# Reshaping a minibinder against a halobacterial UspA domain

Our target was a UspA domain protein from Halobacteria: MAVLAAVSGNKSPDDVVTVANNLAKAHGEELLVLHAISEESFEQRAESTDDYFRDDAVHDAKQVAQRIVKETLGNTDGVRLLGRIGTPASAILDTIEERNPTYIVIGSRKRTPVGKALLGSTTQSVMLHTDVPVVAVPEEE

We started from this 84-residue minibinder: MDDLELVGEAGDLTIFFDPDLGVFEVYFSDSKIALIIFPPLNEKAIRLLRDFIEVHSSLSPEEVEEVVAKVEEIRERVEELRRR

A model of the two together, with the target as the first chain:
């Protein structure tokens, strides 16, 4: 009973959040916003910072999601924020198993000049491993 | 080469089918381009398409059903090919 938005953290405000929020409101469902920190990034932080553990990385990822939601929507009211360690695809798939969302919203590269969508590896990996519908939001030019 | 198959146009909506990926691409001229991906086509995906069109376009209920019917026709064609 939720719409899942996965944000890369590279863009704020983020249209992924806007589209996901509109879908969640249209269906009377909860909005979940996920950000993932890579294993490599976690390992680098753990090497450079004393007493930096996995739940610190999860917290940091959640704080990224919080910032993007606040900057996109103006507040975080009624939004559930999630942080995970992993690749974007693995984080999304794990969240699907845990939360069972009705829709997934993610970003994609802009459309090619010849009109075909550029499906990134994250989108393709998610589509191959779940039957939950995916909405891919093209990056603005 | 452009392999996209035009499924339909109505108002500010254009839908293509990409046979290489087995997905539909949905575009809206007045707002941000949104890509809806439906592999494989299932009841949840059709519901998402209908809901998304109703929220983001000015199509009448009759026009929405015409677009959905064209999408269903392509889904059945793809399923027949998979049975061979």
């Amino acid at each position: 009973m939720a719409v899942l938005a996965a944000v890369s953290g590279n863009k704020s405000p983020d249209d992924v959040v806007t589209v996901a929020n509109n879908l969640a409101k249209a269906h009377g469902e909860e909005l979940l916003v996920l950000h993932a920190i890579s294993e490599e990034s976690f390992e680098q932080r753990a090497e450079s910072t004393d007493d930096y553990f996995r739940d610190d990385a999860v917290h940091d990822a959640k704080q990224v999601a919080q910032r993007i939601v606040k900057e996109t929507l103006g507040n975080t009211d009624g939004v559930r924020l999630l942080g995970r360690i992993g690749t974007p695809a693995s984080a999304i798939l794990d969240t699907i198993e845990e939360r069972n969302p009705t829709y997934i919203v993610i970003g994609s590269r802009k459309r090619t000049p010849v009109g075909k969508a550029l499906l990134g590896s994250t989108t393709q990996s998610v589509m191959l491993h779940t039957d939950v519908p995916v909405v891919a939001v093209p990056e603005e030019e | 080469m452009d392999d996209l198959e035009l499924v339909g146009e109505a108002g500010d909506l254009t839908i293509f089918f990409d046979p290489d990926l087995g997905v539909f691409e949905v575009y809206f001229s007045d707002s941000k381009i949104a890509l809806i991906i439906f592999p494989p086509l299932n009841e949840k995906a059709i519901r998402l398409l209908r809901d998304f069109i109703e929220v983001h376009s000015s199509l009448s209920p009759e026009e929405v059903e015409e677009v959905v019917a064209k999408v269903e026709e392509i889904r059945e064609r793809v399923e027949e090919l998979r049975r061979r």

Let's begin with the site. Leu48 and Phe52, on the binder's first helix, covered a largely hydrophobic patch formed by target Val19, Leu23, Tyr103 and Val135, while binder Asp51 hydrogen-bonded to target His27. Elsewhere, the binder's strands and loops met a target loop running from Arg111 to Leu119, where binder Asp18 and Asp20 formed salt bridges with target Lys116.

Every structure and outcome here came from computed predictions, and nothing was measured. Each step made one or more swaps in the binder and was compared with the baseline, the best design up to that point.

## 1. Ala45 to Asn

Per the model, Ala45 to Asn probably enhanced recognition of the target. Alanine, on the first helix, had only grazed target Pro133. Asparagine rested against that proline and hydrogen-bonded to the backbone of target Asp131, which a methyl side chain cannot do.

That bond plausibly helped, but the whole pose also shifted. The backbone of binder Leu48 gained a hydrogen bond to target Tyr103, and binder Val55 reached target Ala26, while binder Asp20 and Glu25 lost their polar links to the target loop. This design became the baseline.

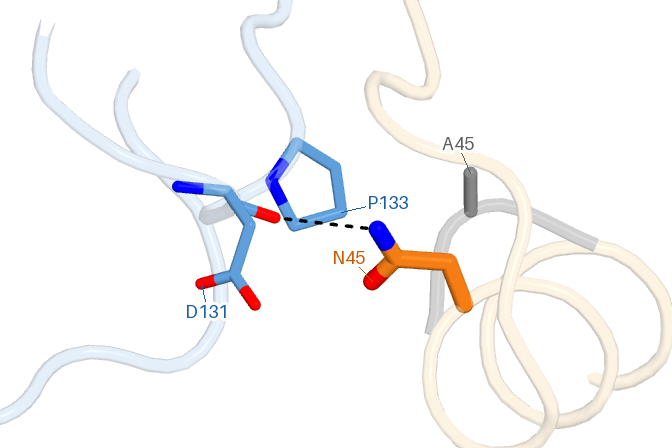
Ala45 to Asn beside target Asp131 and Pro133, with the old side chain in gray, the new one in orange and target residues in blue. The close-ups each come from a single predicted structure, whose polar contacts are dashed; the text counts only contacts that most of the models share.

## 2. Ile33 to Val and Ile37 to Lys

Within the binder, swapping Ile33 to Val and Ile37 to Lys decreased predicted affinity. Loop position 33 still touched target Val19. On the fourth strand, Lys37 kept the backbone pairing with target Val134 and the contact with target Met127, but lost target Leu119. Binder Asp18 also lost its salt bridge. A charge beside hydrophobic side chains was the likelier problem, though the swaps were not separated. The baseline stayed.

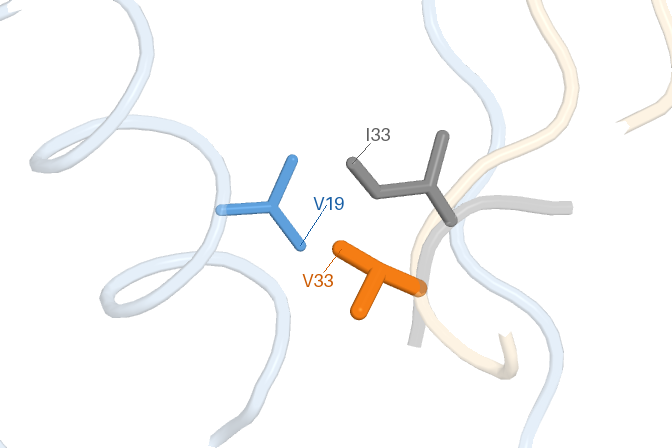
Ile33 to Val beside target Val19.

## 3. Met1 to Ser

Once Met1 to Ser was introduced, the binder was predicted to bind about as before. Either residue at the chain's tip only brushed target Lys116. New packing elsewhere, of binder Val23 on target Met127 and binder Leu35 on target Ala136, brought no clear benefit, and the swap was not kept.

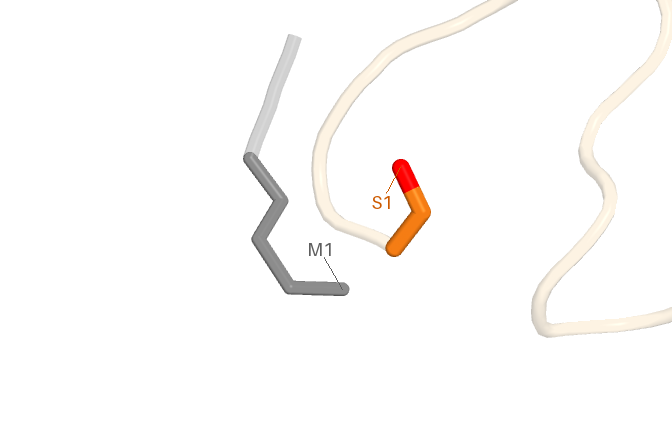
Met1 to Ser, with the old binder laid onto the new pose and no target residue close enough to draw.

## 4. Tyr27 to Phe

When Tyr27 to Phe was made, the binder was expected to bind about equally well. On the third strand, the ring still lay against target Gly115 and now also met target Arg111. The hydroxyl apparently contributed little in this pose. The baseline retained tyrosine.

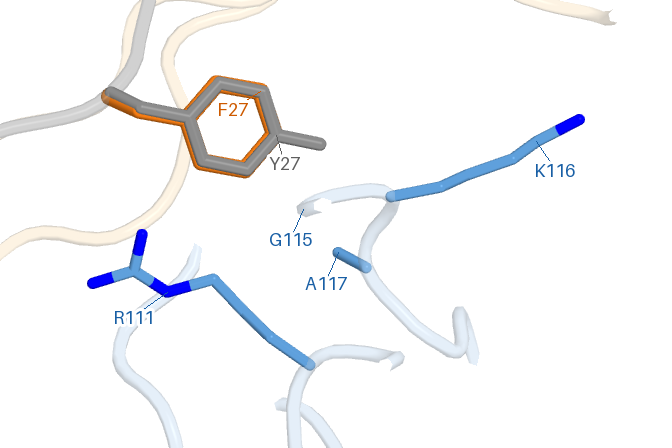
Tyr27 to Phe beside target Arg111, Gly115, Lys116 and Ala117.

## 5. Lys32 to Gly, Ile37 to Val, Phe38 to Met and Phe52 to Ser

With Lys32 to Gly, Ile37 to Val, Phe38 to Met and Phe52 to Ser in place, modelled binding was worse than the baseline's. Gly32 gave up a contact with target Asp15, and Met38 traded target Pro133 for Met127. Val37 lost both its packing and its backbone pairing, while Ser52 scarcely reached target Leu23 and Tyr103, where the ring had rested.

Binder Asp20 regained its salt bridge, but the loss of hydrophobic bulk probably mattered more. No single swap could be blamed, and none was kept.

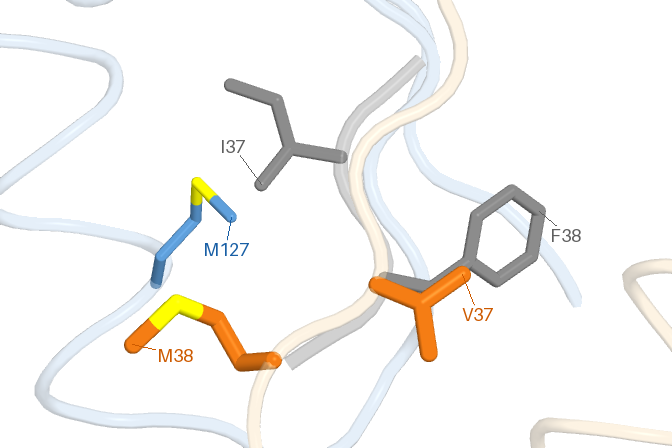
Phe38 to Met and Ile37 to Val near target Met127, with the old binder laid onto the new pose.

## 6. Ile33 to Trp, Ile36 to Val, Ile37 to Val and Phe52 to Leu

Consider next Ile33 to Trp, Ile36 to Val, Ile37 to Val and Phe52 to Leu, which together impaired predicted binding. Trp33 simply kept the contact with target Val19. Val36 no longer sat on target Val135, Val37 had no lasting contact, and Leu52 only skimmed target Leu23 and Tyr103. Smaller side chains seemed to loosen both strand and helix, even though they remained hydrophobic. The baseline stood.

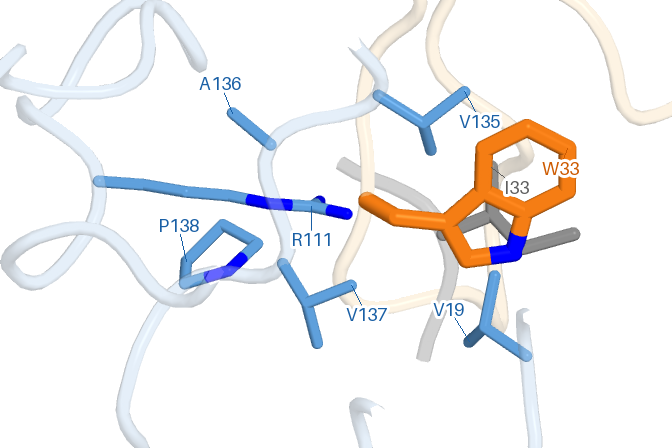
Ile33 to Trp near target Val19, Arg111 and Val135 through Pro138.

## 7. Asp2 to Asn

Per the model, Asp2 to Asn probably left recognition intact. Aspartate had no stable partner in the target, and asparagine merely brushed target Lys116. The charge on this peripheral loop residue seemed unimportant, and the swap was set aside.

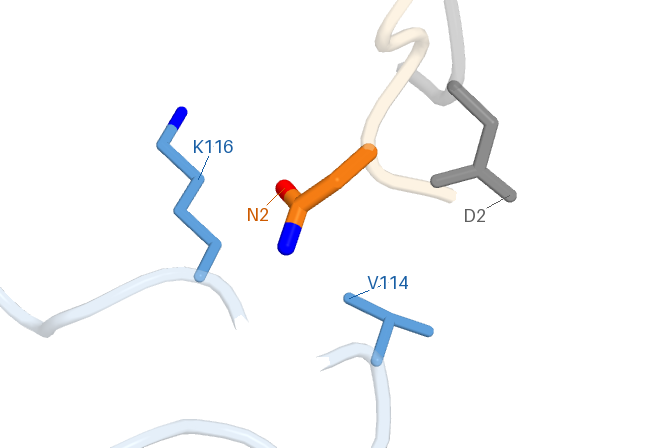
Asp2 to Asn near target Val114 and Lys116.

## 8. Ile37 to Val and Lys44 to Arg

Swapping Ile37 to Val and Lys44 to Arg lowered the binder's computed affinity. Val37 held on to target Val134 and Met127 but, one carbon smaller, lost target Leu119. On the first helix, Arg44 made only glancing contact with target Thr102, and binder Phe52 added packing on target Val135.

Notice that Lys37 had lost the same leucine. This suggested that reaching it mattered, although an effect of Arg44 could not be excluded. Neither swap went forward.

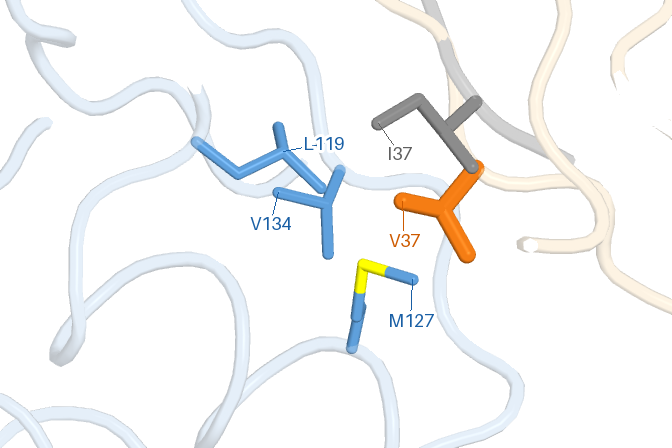
Ile37 to Val beside target Leu119, Met127 and Val134.

## 9. Met1 to Asp, Tyr27 to Asn, Pro40 to Tyr and Val55 to Ile

Once it carried Met1 to Asp, Tyr27 to Asn, Pro40 to Tyr and Val55 to Ile, the binder was predicted to bind much as before. Asp1 and Tyr40 made no lasting contact, and Asn27 still met target Gly115 without a ring. Ile55 extended from target Ala26 to His27, and binder Leu21 reached target Met127. Either these positions were tolerant or their effects cancelled. The baseline was unchanged.

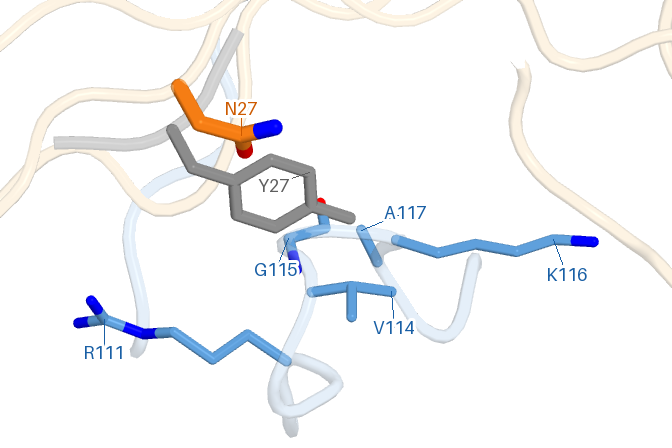
Tyr27 to Asn beside target Arg111 and Val114 through Ala117.

## 10. Phe52 to Leu

When Phe52 to Leu was made alone, the binder was expected to bind worse. Leucine kept target Leu23 and found target Val135, but left target Tyr103. Binder Leu48 also lost its backbone hydrogen bond to that tyrosine, and binder Val55 came off target Ala26.

Here we could assign the cost to one swap. The broad, nonpolar ring probably seated the helix against the target's tyrosine in a way that leucine could not. Phenylalanine stayed.

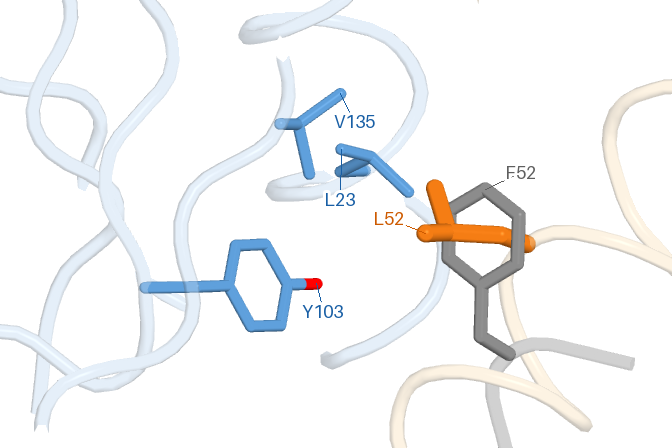
Phe52 to Leu beside target Leu23, Tyr103 and Val135.

## 11. Asp18 to Ser and Ala34 to Val

With Asp18 to Ser and Ala34 to Val in place, the modelled binder engaged the target about as well as the baseline did. Ser18, on the second strand, lost the salt bridge to target Lys116. Loop residue 34 exchanged packing on target Pro138 for a backbone pairing with target Ala136, and binder Phe38 gained target Val134. The salt bridge was perhaps dispensable, or perhaps compensated for. Neither swap was kept.

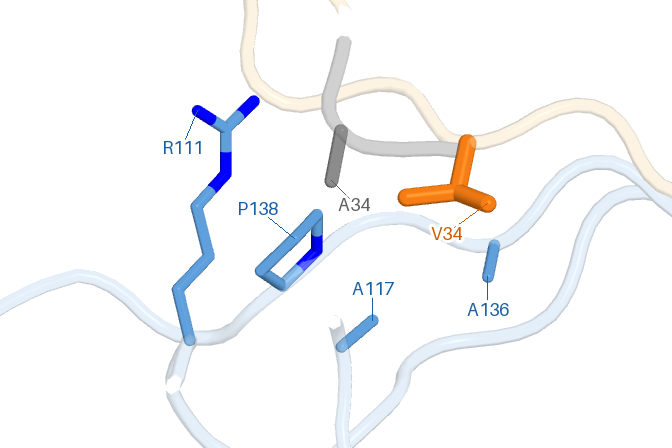
Ala34 to Val near target Arg111, Ala117, Ala136 and Pro138.

## 12. Asp2 to Val, Tyr27 to Glu, Phe38 to Tyr and Phe52 to His

Now take Asp2 to Val, Tyr27 to Glu, Phe38 to Tyr and Phe52 to His, which weakened predicted binding. Val2 settled against target Lys116, Glu27 formed a salt bridge with target Arg111, and Tyr38 stayed on target Pro133. His52, however, hardly touched target Leu23, His27 or Tyr103.

Histidine is aromatic, but smaller and more polar than phenylalanine. Given step 10, it was the leading suspect, though not isolated here. The baseline held.

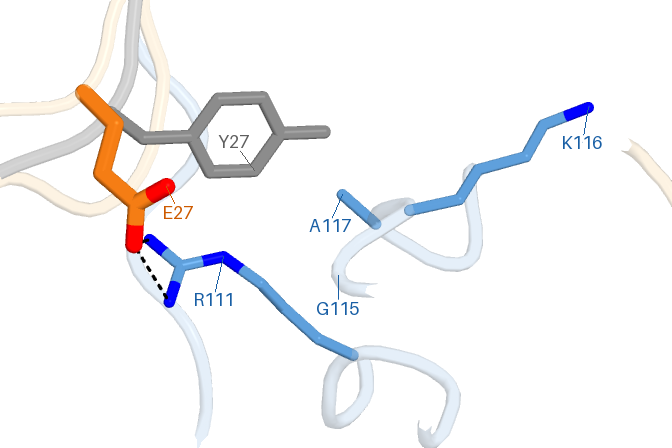
Tyr27 to Glu beside target Arg111, Gly115, Lys116 and Ala117.

## 13. Met1 to Ser, Phe16 to Tyr, Ile33 to Gln and Leu35 to Val

Per the model, Met1 to Ser, Phe16 to Tyr, Ile33 to Gln and Leu35 to Val probably enhanced recognition. The backbone of Ser1 hydrogen-bonded to target Lys116. Gln33 left target Val19 and bonded through its backbone to target Arg111. On the fourth strand, Val35 kept its contact with target Ala117 and its backbone pairing with target Ala136, and now packed against the latter too. Tyr16 stayed off the interface, and binder Leu48 lost its bond to target Tyr103.

A closer fit to the target loop may have explained the gain. Met1 to Ser had done little alone, and no swap could claim the credit. All four entered the baseline.

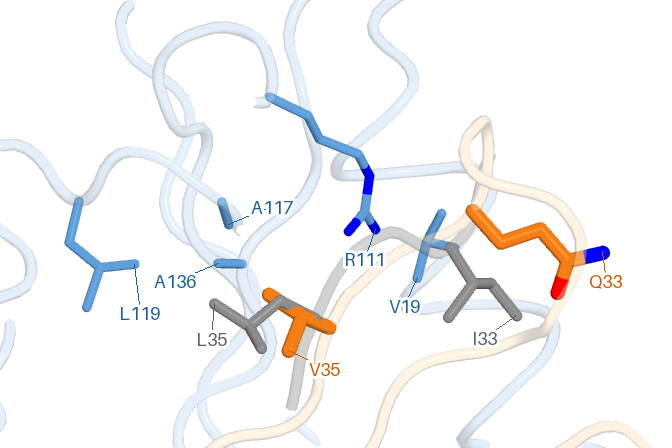
Leu35 to Val and Ile33 to Gln near target Val19, Arg111, Ala117, Leu119 and Ala136.

## 14. Ala34 to Pro and Val64 to Ile

Within the binder, swapping Ala34 to Pro and Val64 to Ile increased predicted affinity. In the new baseline, Ala34 had rested on target Val137. Proline kept that contact and added target Val19 and Val135. Its ring probably filled this hydrophobic spot, and may have stiffened the loop leading into the fourth strand.

Position 64, on the second helix, had no steady contact before or after, so proline was the likelier contributor, though it was not tested alone. Both swaps were carried forward.

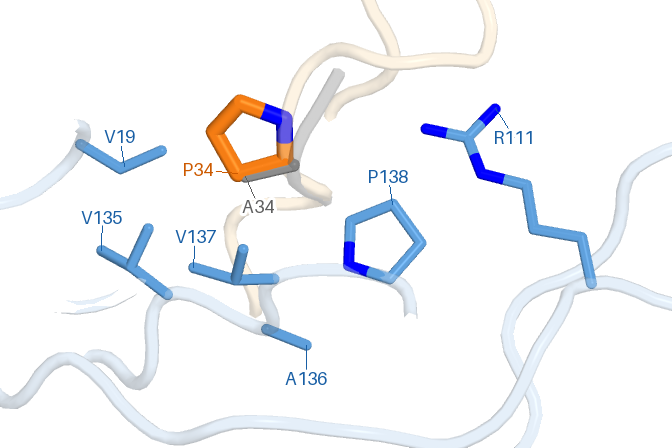
Ala34 to Pro near target Val19, Arg111 and Val135 through Pro138.

## 15. Asp2 to Pro

Once Asp2 to Pro was introduced, the binder was predicted to bind about as tightly as before. Only a faint touch on target Lys116 disappeared, again suggesting a tolerant position. The baseline kept aspartate.

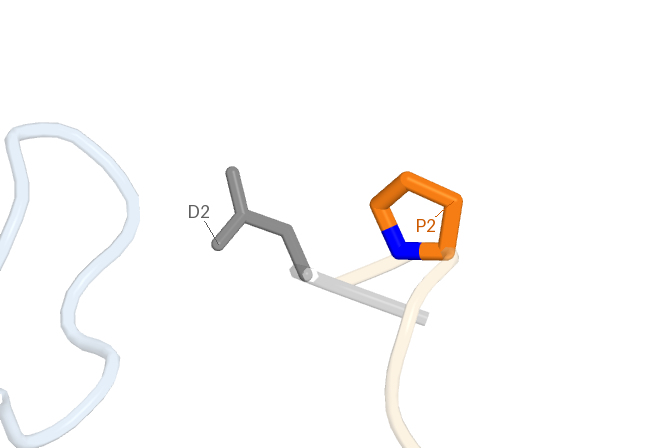
Asp2 to Pro, with the old binder laid onto the new pose and no target residue close enough to draw.

## 16. Asp20 to Glu and Val55 to Leu

When Asp20 to Glu and Val55 to Leu were made, the binder was expected to bind less well. Neither acid at loop position 20 held a target contact. Leu55 kept target His27 but lost target Ala26, and binder Asp51 lost its hydrogen bond to that histidine, although binder Ser31 gained contact with target Arg111.

Valine and the isoleucine of step 9 both branch near the backbone. Leucine branches farther out and may have fitted this edge poorly. Both swaps were dropped.

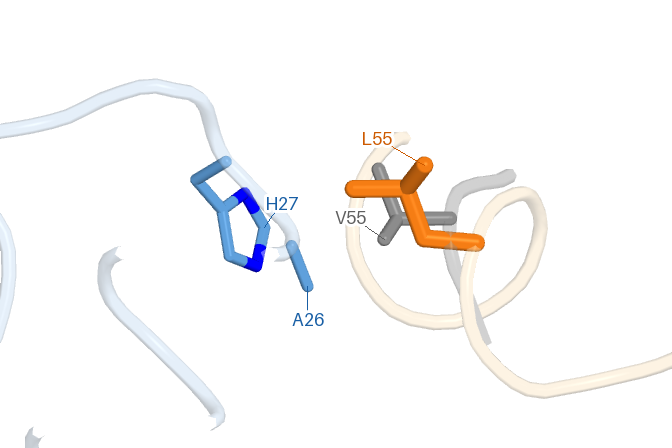
Val55 to Leu beside target Ala26 and His27.

## 17. Asp2 to Glu, Val35 to Gln, Phe38 to Ile and Asn45 to Asp

With Asp2 to Glu, Val35 to Gln, Phe38 to Ile and Asn45 to Asp in place, predicted binding was far worse than the baseline's. The binder could not be placed reliably, so there were no new contacts to explain the result.

We could only reason from the old ones. Glutamine put a polar group where Val35 had met target Ala117, and isoleucine removed the ring that had rested on target Pro133. Asp45 could not donate asparagine's hydrogen bond to the backbone of target Asp131, and might have repelled that acid. None of the swaps was kept.

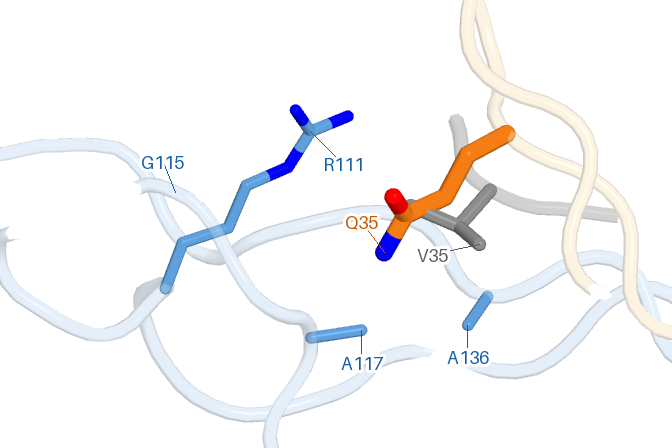
Val35 to Gln near target Arg111, Gly115, Ala117 and Ala136, with the variant laid onto the earlier design's pose.

## What this target wants

The best design came from step 14 and was predicted to bind far better than the start. It carried Met1 to Ser, Phe16 to Tyr, Ile33 to Gln, Ala34 to Pro, Leu35 to Val, Ala45 to Asn and Val64 to Ile.

Its sequence was: SDDLELVGEAGDLTIYFDPDLGVFEVYFSDSKQPVIIFPPLNEKNIRLLRDFIEVHSSLSPEEIEEVVAKVEEIRERVEELRRR

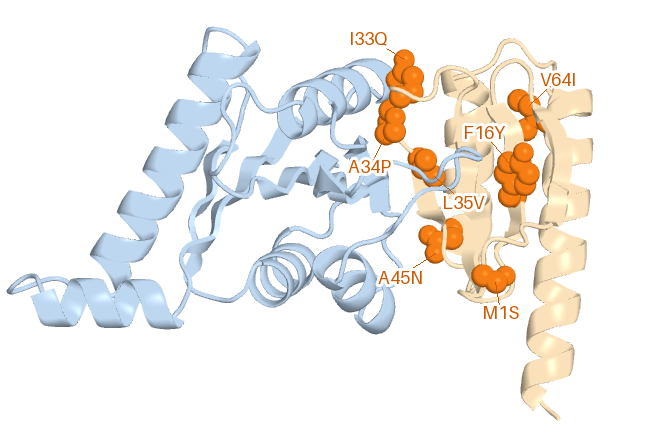
The final complex, with the target in pale blue, the binder in pale orange and side chains that differ from the start as orange spheres.

So what should we take away? The predictions favor a binder strand paired with target Val134 and Ala136 and lined with hydrophobic residues. In the binder, that means Pro34 among the target's valines, Val35 and Ile36 alongside, Ile37 reaching target Leu119 and Met127, and Phe38 on target Pro133.

On the binder's first helix, they favor a large nonpolar ring at 52 against target Tyr103 and a hydrogen-bond donor at 45 for the backbone of target Asp131. Both preferences were supported by single swaps. Binder Asp51 and a compact, branched Val55 complete the edge at target Ala26 and His27, while binder positions 1, 2 and 27 appear more forgiving.

The predictions argue against shrinking or charging binder position 37, replacing the phenylalanine at 52 with something smaller or more polar, and relying on peripheral salt bridges to make up for lost hydrophobic packing.